Nanobody variants against a YolD-like protein

The target is a YolD-like protein: MAQSIHINTMREMLKAGDPVDITLWTKSGQIQRWRNCISLRYDFYKGVRRVKLLDSRQIRTVRDVCIFEINNLTVFL

The starting nanobody, numbered sequentially along its chain, is: QVQLVESGGGMVQPGGSLRLSCAASGFTFSDYVDSWVRRAPGKGPEWVSDIIKRSGKTWYADSVKGRFTISRDNAKNTLYLQMNSLKPEDTALYYCARQDVSSPTNTEHWGQGTQVTVSS

Here is the predicted structure of the unmutated complex.
């Protein structure tokens, strides 16, 4: 059973709007898991996505290429 | 000066309905997410619902899904929360909040809150 998806499929999941869990590399090189979060916008020219963690109300920034899991699916390029 | 003012709270019996309003004024940014957040007695803040200004997309906490509806009137710059089938556990001080989506500083503004009491 395949448990991976292409990054473009991940982008479509983020655009679909249901809350997701993501696992990512931070800018400092740490691995973080953000739960129950939604994509607010994507800035194509800066290459960044603004994500809100619904439970904590925090808005954070991530590059899509740093996300390597979404809803327990591994993301490949 | 930015301001959020909640209204519409009150006392209601279980199973009843209330509609909360949040009037916004003085904001200069146009890409934001509006929220309802509640604080029950003796508890910390609990997220209730969000709406994105640009897309109109909405989300709800599991505890209110199917019973509460968030909406906006852009012409009046007013946020609403329609609360149906109210339960005693919905008793709380309800706040609206607005977050600037484009701000790197995560700028966030809050109202003063409106009390909702559900009791038999």
């Amino acid at each position: 059973m395949a448990q991976s998806i292409h990054i473009n499929t991940m982008r479509e999941m983020l655009k679909a709007g249901d809350p997701v869990d993501i696992t990512l590399w931070t800018k400092s090189g740490q691995i973080q898991r953000w739960r129950n979060c939604i994509s607010l916008r994507y800035d194509f020219y800066k290459g960044v996505r603004r994500v809100k963690l619904l439970d904590s109300r925090q808005i954070r920034t991530v590059r899509d290429v740093c996300i390597f899991e979404i809803n327990n699916l591994t993301v490949f390029l | 000066q930015v301001q959020l003012v909640e209204s519409g709270g009150g006392m209601v019996q279980p199973g009843g309905s209330l509609r909360l309003s949040c009037a916004a004024s003085g904001f200069t940014f146009s890409d934001y997410v509006d929220s309802w957040v509640r604080r029950a007695p003796g508890k910390g803040p609990e997220w209730v619902s969000d709406i994105i200004k640009r897309s109109g997309k909405t989300w709800y906490a599991d505890s209110v899904k199917g019973r509460f509806t968030i909406s906006r009137d852009n012409a009046k710059n007013t946020l609403y929360l329609q609360m149906n089938s109210l339960k005693p556990e919905d008793t709380a001080l309800y706040y609206c909040a607005r977050q600037d989506v484009s701000s790197p500083t995560n700028t966030e503004h809050w109202g003063q809150g409106t009390q909702v009491t559900v009791s038999s």

All structures and binding effects here are computed, with no experimental measurement behind them.

The first variant is D50G/S103R. Binder D50, in CDR2, forms a salt bridge with target K52, and the backbone of S103, in CDR3, hydrogen-bonds to target R50. Basically, the pair pushes predicted binding downward. No reliable bound pose emerges. Glycine removes a counter-charge and arginine adds positive charge beside a basic patch, so either could be responsible.

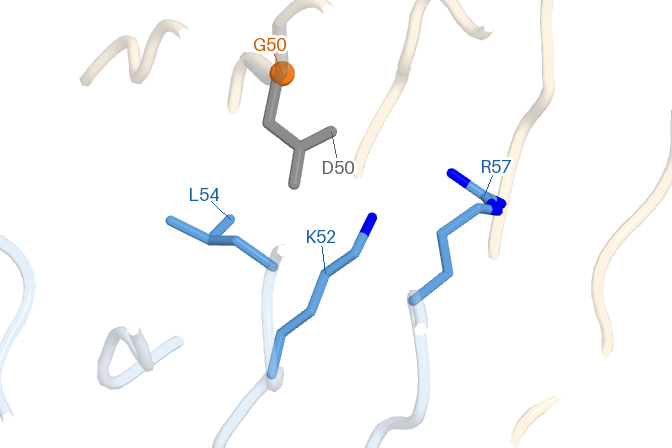
D50G laid onto the earlier pose near target K52, L54 and R57, with the old side chain gray, the new one orange and target residues blue. Dashes in these pictures mark polar contacts in a single prediction; the text goes by what most predictions agree on, which may be fewer bonds.

V33M/E108W changes binder V33, which grazes target L40, K52 and I59 from CDR1, and E108, which pairs with target R57 from CDR3. In the prediction, it appears to impair binding. The placement of the binder is uncertain, but a lost salt bridge and added bulk are both plausible costs.

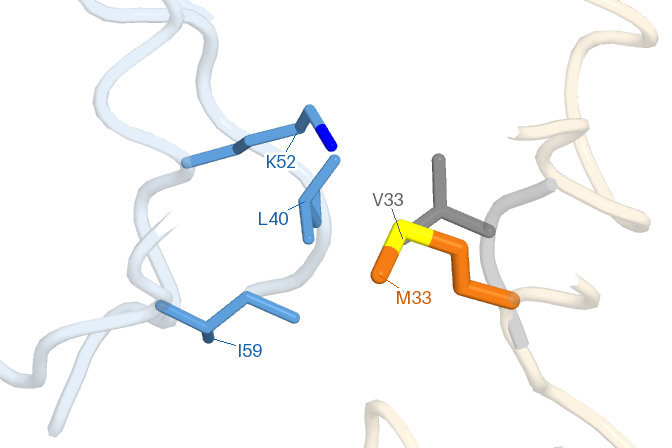
V33M beside target L40, K52 and I59.

In W59I/Q99Y, binder W59 starts out against target G17, P19 and I38, while binder Q99 hydrogen-bonds to target K52 and R57 and rests on I59. The pair is worth a look, because it weakens modelled binding. No convincing complex forms. Isoleucine may cover too little surface, and tyrosine may not fit where the glutamine amide sits.

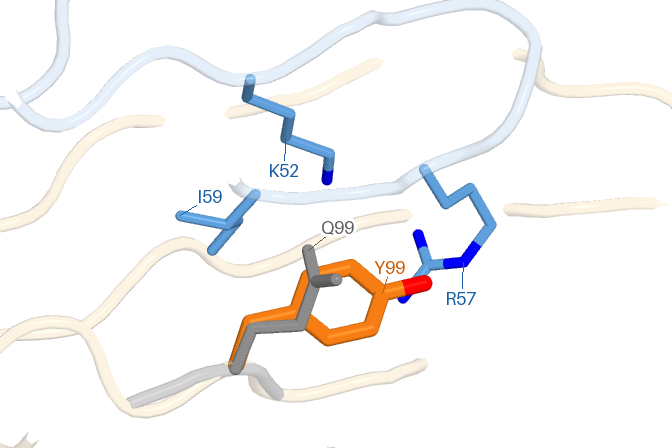
Q99Y laid onto the earlier pose near target K52, R57 and I59.

S35W/R54D replaces binder S35, a hydrogen-bond partner of target K52 and R57, and binder R54, which only brushes target R41. Honestly, the computed result looks like a step backward. The pose is unresolved. Tryptophan could crowd a small polar site, though its effect cannot be separated from that of the aspartate.

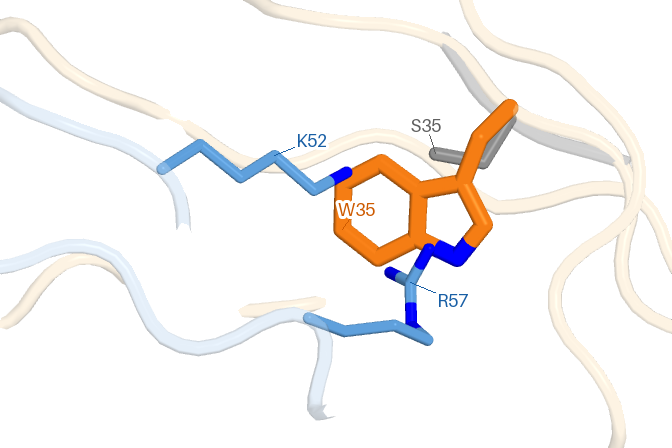
S35W overlaid on the earlier pose near target K52 and R57.

I52K is a single substitution in CDR2, where the binder's isoleucine lies against target L40. It pushes predicted binding downward. There are no dependable new contacts to read, but lysine probably suits neither the hydrophobic leucine nor the positive charges around it.

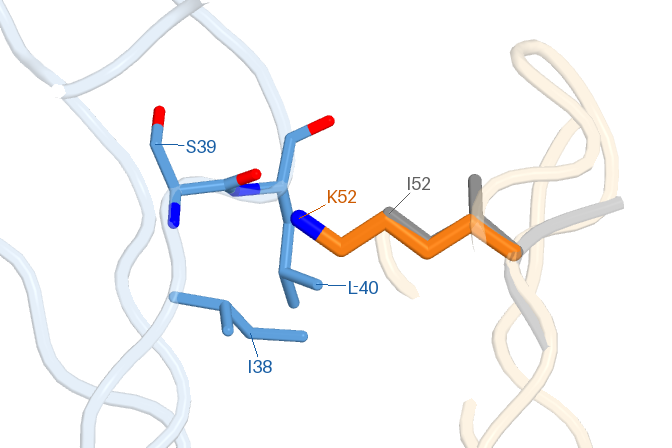
I52K laid onto the earlier pose near target I38, S39 and L40.

D50S/N106P alters the binder's salt bridge to target K52 along with CDR3 residue N106, which hydrogen-bonds to target R50 and the I59 backbone. It appears to impair modelled binding. The binder finds no clear position. Serine lacks the charge, while proline lacks the side-chain amide and may distort the loop.

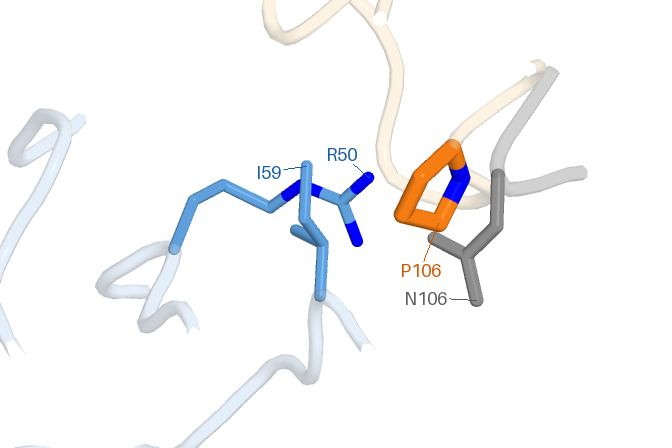
N106P overlaid on the earlier pose near target R50 and I59.

V101W enlarges a CDR3 valine that nestles against target L40 and R41 and bonds through its backbone to target R50. The substitution is worth noting, because it lowers predicted binding on its own. With no trustworthy pose, the likely explanation is that an indole is too large for this spot.

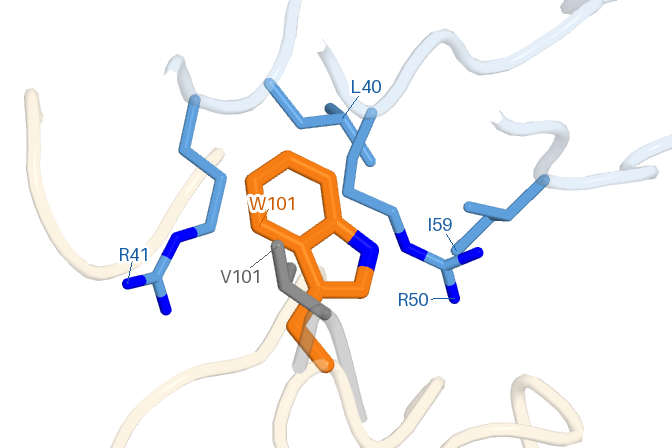
V101W laid onto the earlier pose near target L40, R41, R50 and I59.

V33M/S103E revisits binder V33, in light contact with target L40, K52 and I59, and binder S103, whose backbone meets target R50. The mutant looks like a step backward in the prediction. Its docking is unsettled and the cause unclear, though adding an acid near this basic surface evidently guarantees nothing.

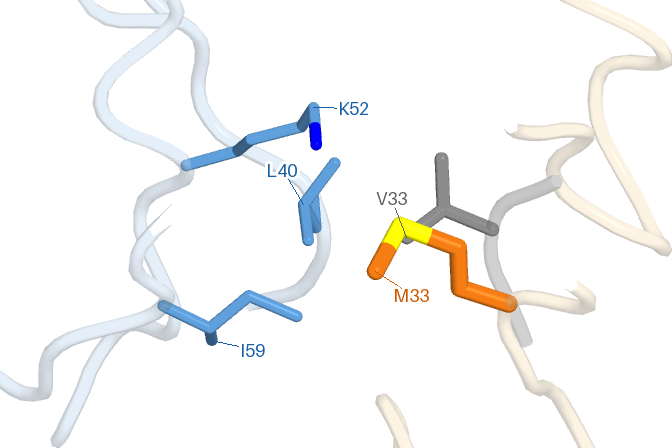
V33M with target L40, K52 and I59.

I52N/Q99N puts asparagine at the binder's contact with target L40 and at its hydrogen bonds to target K52 and R57. Basically, expected binding goes down. No firm pose results. Asparagine may be too polar for the first site, too short for the second, or both.

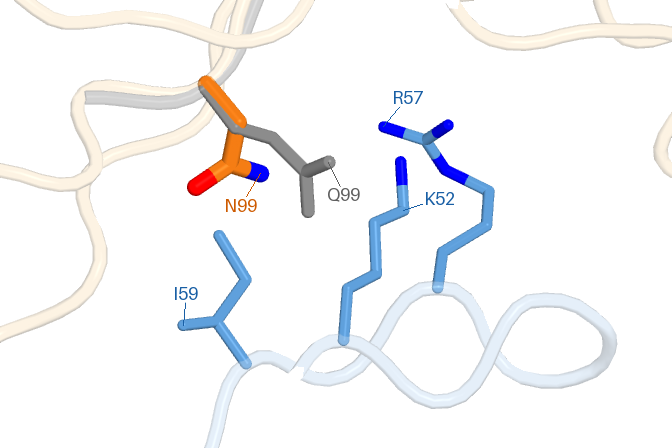
Q99N overlaid on the earlier pose near target K52, R57 and I59.

I52L exchanges the binder isoleucine on target L40 for its isomer. It appears to improve predicted binding, and replaces the start as the best design so far. Leucine keeps the same partner, so the contacts alone do not explain the gain. Given the lysine result, the site probably prefers a hydrophobic side chain, and leucine's branching may fit more comfortably.

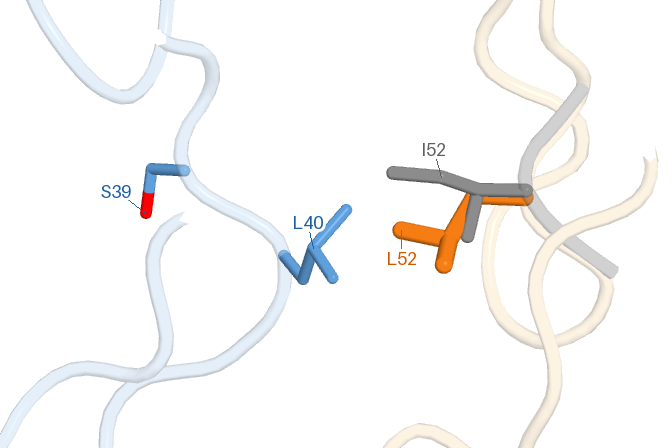
I52L beside target S39 and L40.

With I52L carried forward, V33E/W59V changes binder V33, at the edge of target L40, K52 and I59, and binder W59, which covers target P19 and I38 and bonds to the G17 backbone. The pair deserves a look, because it sharply impairs computed binding. The complex cannot be placed reliably. A charge beside target L40 or the loss of the broad ring could be to blame.

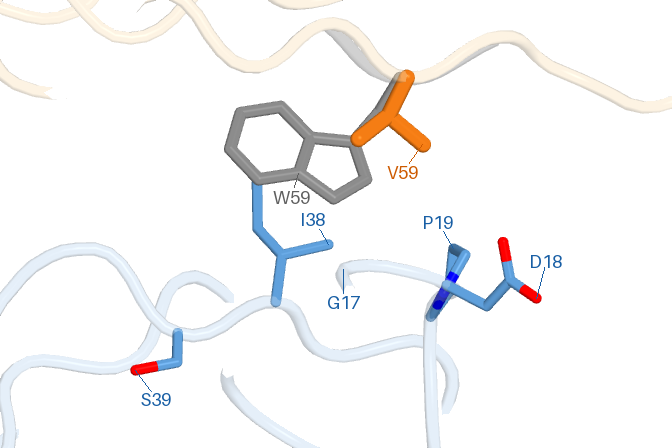
W59V laid onto the earlier pose near target G17, P19 and I38.

Q99I/V101I alters two CDR3 residues, the glutamine bonded to target K52 and R57 and the valine against target L40 and R41. Honestly, the prediction looks like a long step backward. No credible pose remains. Isoleucine cannot make glutamine's side-chain hydrogen bonds, and the extra carbon at binder position 101 may also matter.

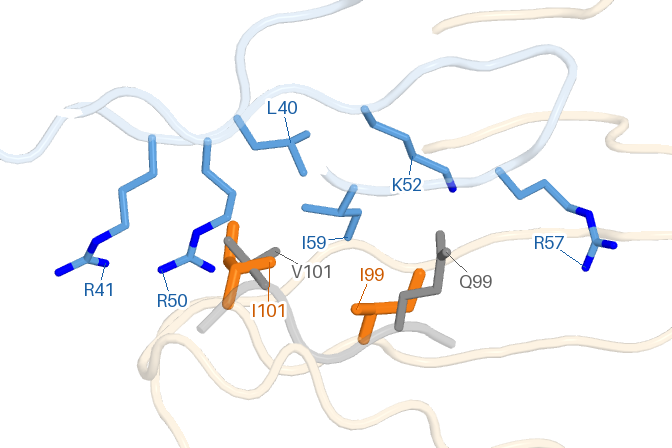
Q99I and V101I among target L40, R41, R50, K52, R57 and I59.

D50R/K57Q reverses the binder charge facing target K52 and replaces binder K57, which touches target G17 and hydrogen-bonds to the A16 backbone. Together they push predicted binding far downward. The bound arrangement is uncertain, but repulsion between the new arginine and target K52 is a reasonable suspect.

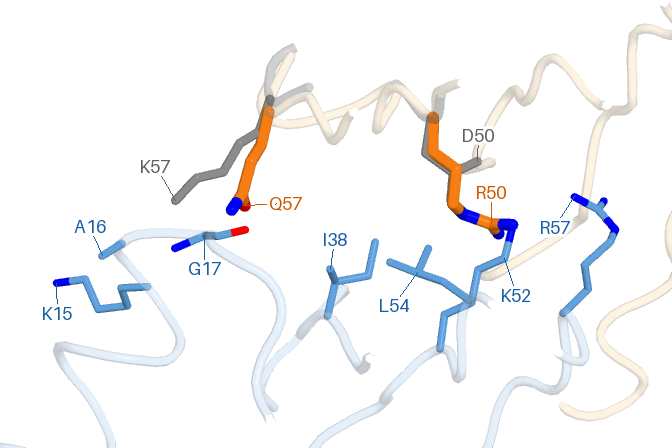
D50R and K57Q overlaid on the earlier pose near target A16, G17 and K52.

K57Q alone changes just that CDR2 contact with target A16 and G17. It appears to have essentially no effect on modelled binding, and the best design so far stays unchanged. The glutamine bonds to the backbone of target K15, plausibly an even trade. This points to D50R as the main cost in the preceding pair.

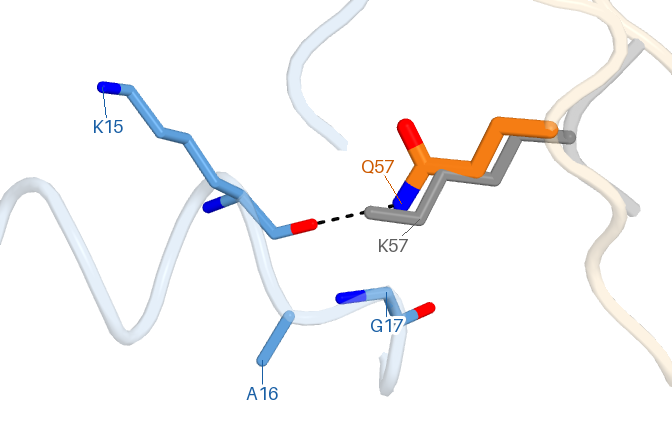
K57Q beside target K15, A16 and G17.

L52I/Q99G restores the binder isoleucine at target L40 and removes the side chain that reaches target K52, R57 and I59. It is worth a look, because predicted binding falls steeply. No pose is well supported. Isoleucine already ranks below leucine here, and losing the glutamine's hydrogen bonds probably adds to the damage.

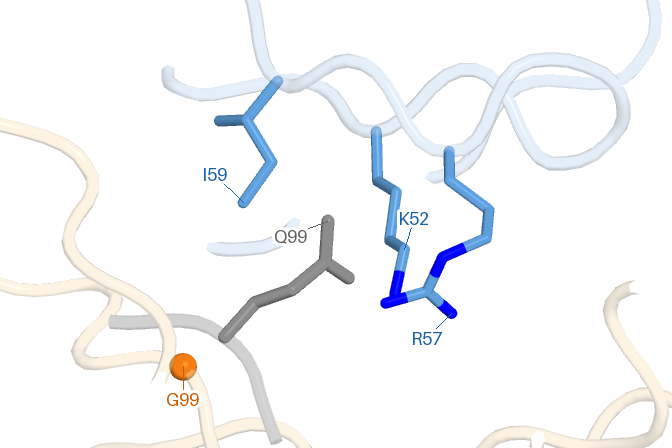
Q99G beside target K52, R57 and I59.

S30D/T105D places aspartates in CDR1 and CDR3, at binder positions with no consistent target contact. Honestly, this mutant looks like a large improvement in computed binding, and it becomes the best design so far. Neither aspartate makes a lasting contact, but the interface shifts. Binder W47, D50 and K57 gain packing against target P19, I38 and K15, respectively. Binder K57 leaves target G17, and binder W59 loses target P19 and its hydrogen bond to G17. Long-range attraction to the basic surface could explain the gain, though direct contacts do not, and neither substitution can be credited alone.

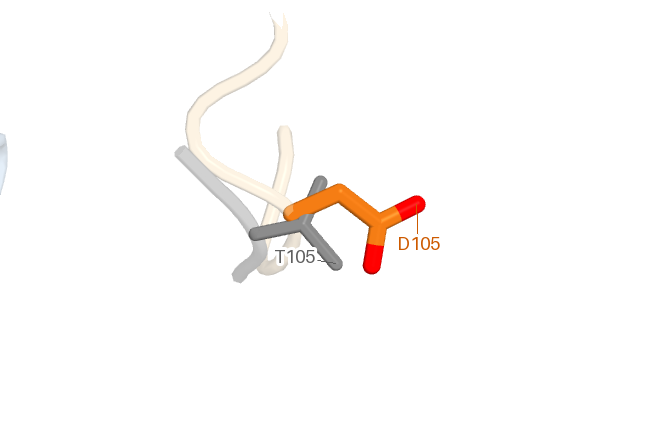
T105D, with no target residue close enough to be drawn.

With both aspartates retained, W59M/P104Y changes binder W59, now against target G17 and I38, and CDR3 residue P104, which skims target R50. Basically, it pushes predicted binding downward. The methionine contacts target I38 and L54, and the tyrosine hydrogen-bonds to target D43 while lying against K46, R50 and T61. Some packing is gained elsewhere, but binder V33 and W47 lose target L40 and P19, respectively, and binder S35 loses its bond to target K52. The new contacts apparently fail to offset the disturbance to existing ones.

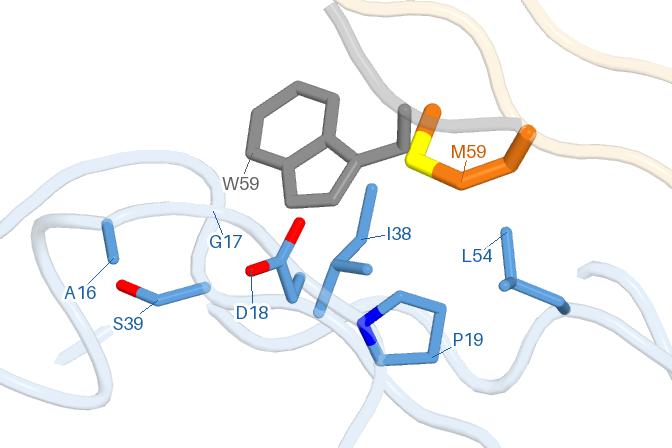
W59M near target G17, P19, I38 and L54.

W59D/E108F swaps the binder ring on target G17 and I38 for an acid, and the binder acid paired with target R57 for a ring. It appears to impair modelled binding severely. No dependable complex is obtained, which would fit the loss of both hydrophobic cover and a salt bridge.

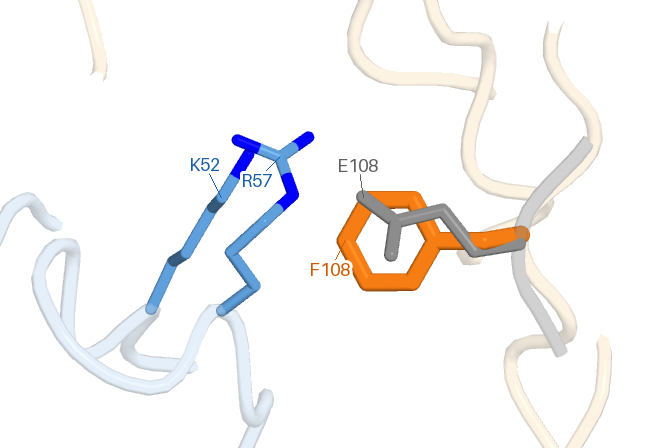
E108F laid onto the earlier pose near target K52 and R57.

K57Q/S102D changes binder K57, now bonded to the backbone of target K15 and A16, and CDR3 residue S102, which hydrogen-bonds to target R41. The pair is worth a look, because it improves predicted binding, and both substitutions are kept. The glutamine holds those backbone bonds without the packing against target K15, and the aspartate forms a salt bridge with target R41. Since K57Q was neutral in an earlier background, the salt bridge is the likelier cause, although S102D is not tested alone.

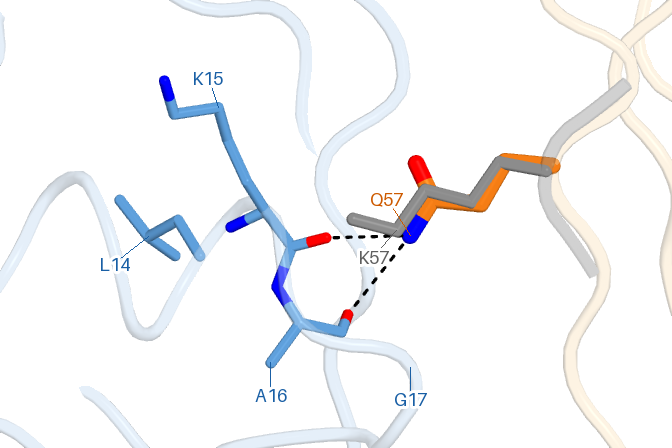
K57Q beside target L14, K15, A16 and G17.

The best design overall carries S30D/I52L/K57Q/S102D/T105D and is predicted to bind far better than the start, with a confidently modelled interface: QVQLVESGGGMVQPGGSLRLSCAASGFTFDDYVDSWVRRAPGKGPEWVSDILKRSGQTWYADSVKGRFTISRDNAKNTLYLQMNSLKPEDTALYYCARQDVDSPDNTEHWGQGTQVTVSS

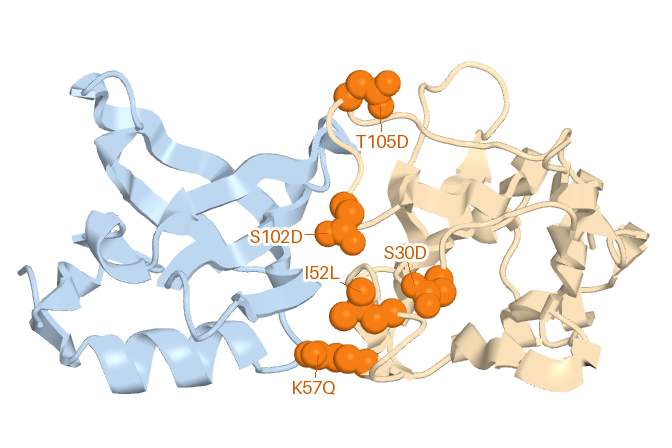
The final complex, with the target pale blue, the binder pale orange and side chains that differ from the start as orange spheres.

The predictions favor a binder that meets this target's basic strands with acids and hydrogen-bond acceptors. Binder D50 pairs with target K52, binder E108 with target R57, and binder D31 and D102 with target R41. The binder's small S35 and longer Q99 each bond to target K52 and R57. Aspartates at binder positions 30 and 105 are favored as a pair, even without direct contact.

They also favor hydrophobic side chains of matching size: binder L52 and V101 against target L40, binder W59 over target G17 and I38, and framework W47 on target P19 and L54. Binder position 57 accepts lysine or glutamine to reach the target backbone.

The clearest things to avoid are positive charge at binder positions 50 and 52 and a bulky ring at 101. Every variant replacing binder S35, W59, Q99, N106 or E108 also fares worse in the predictions, so these are best retained, although that evidence comes entirely from paired substitutions.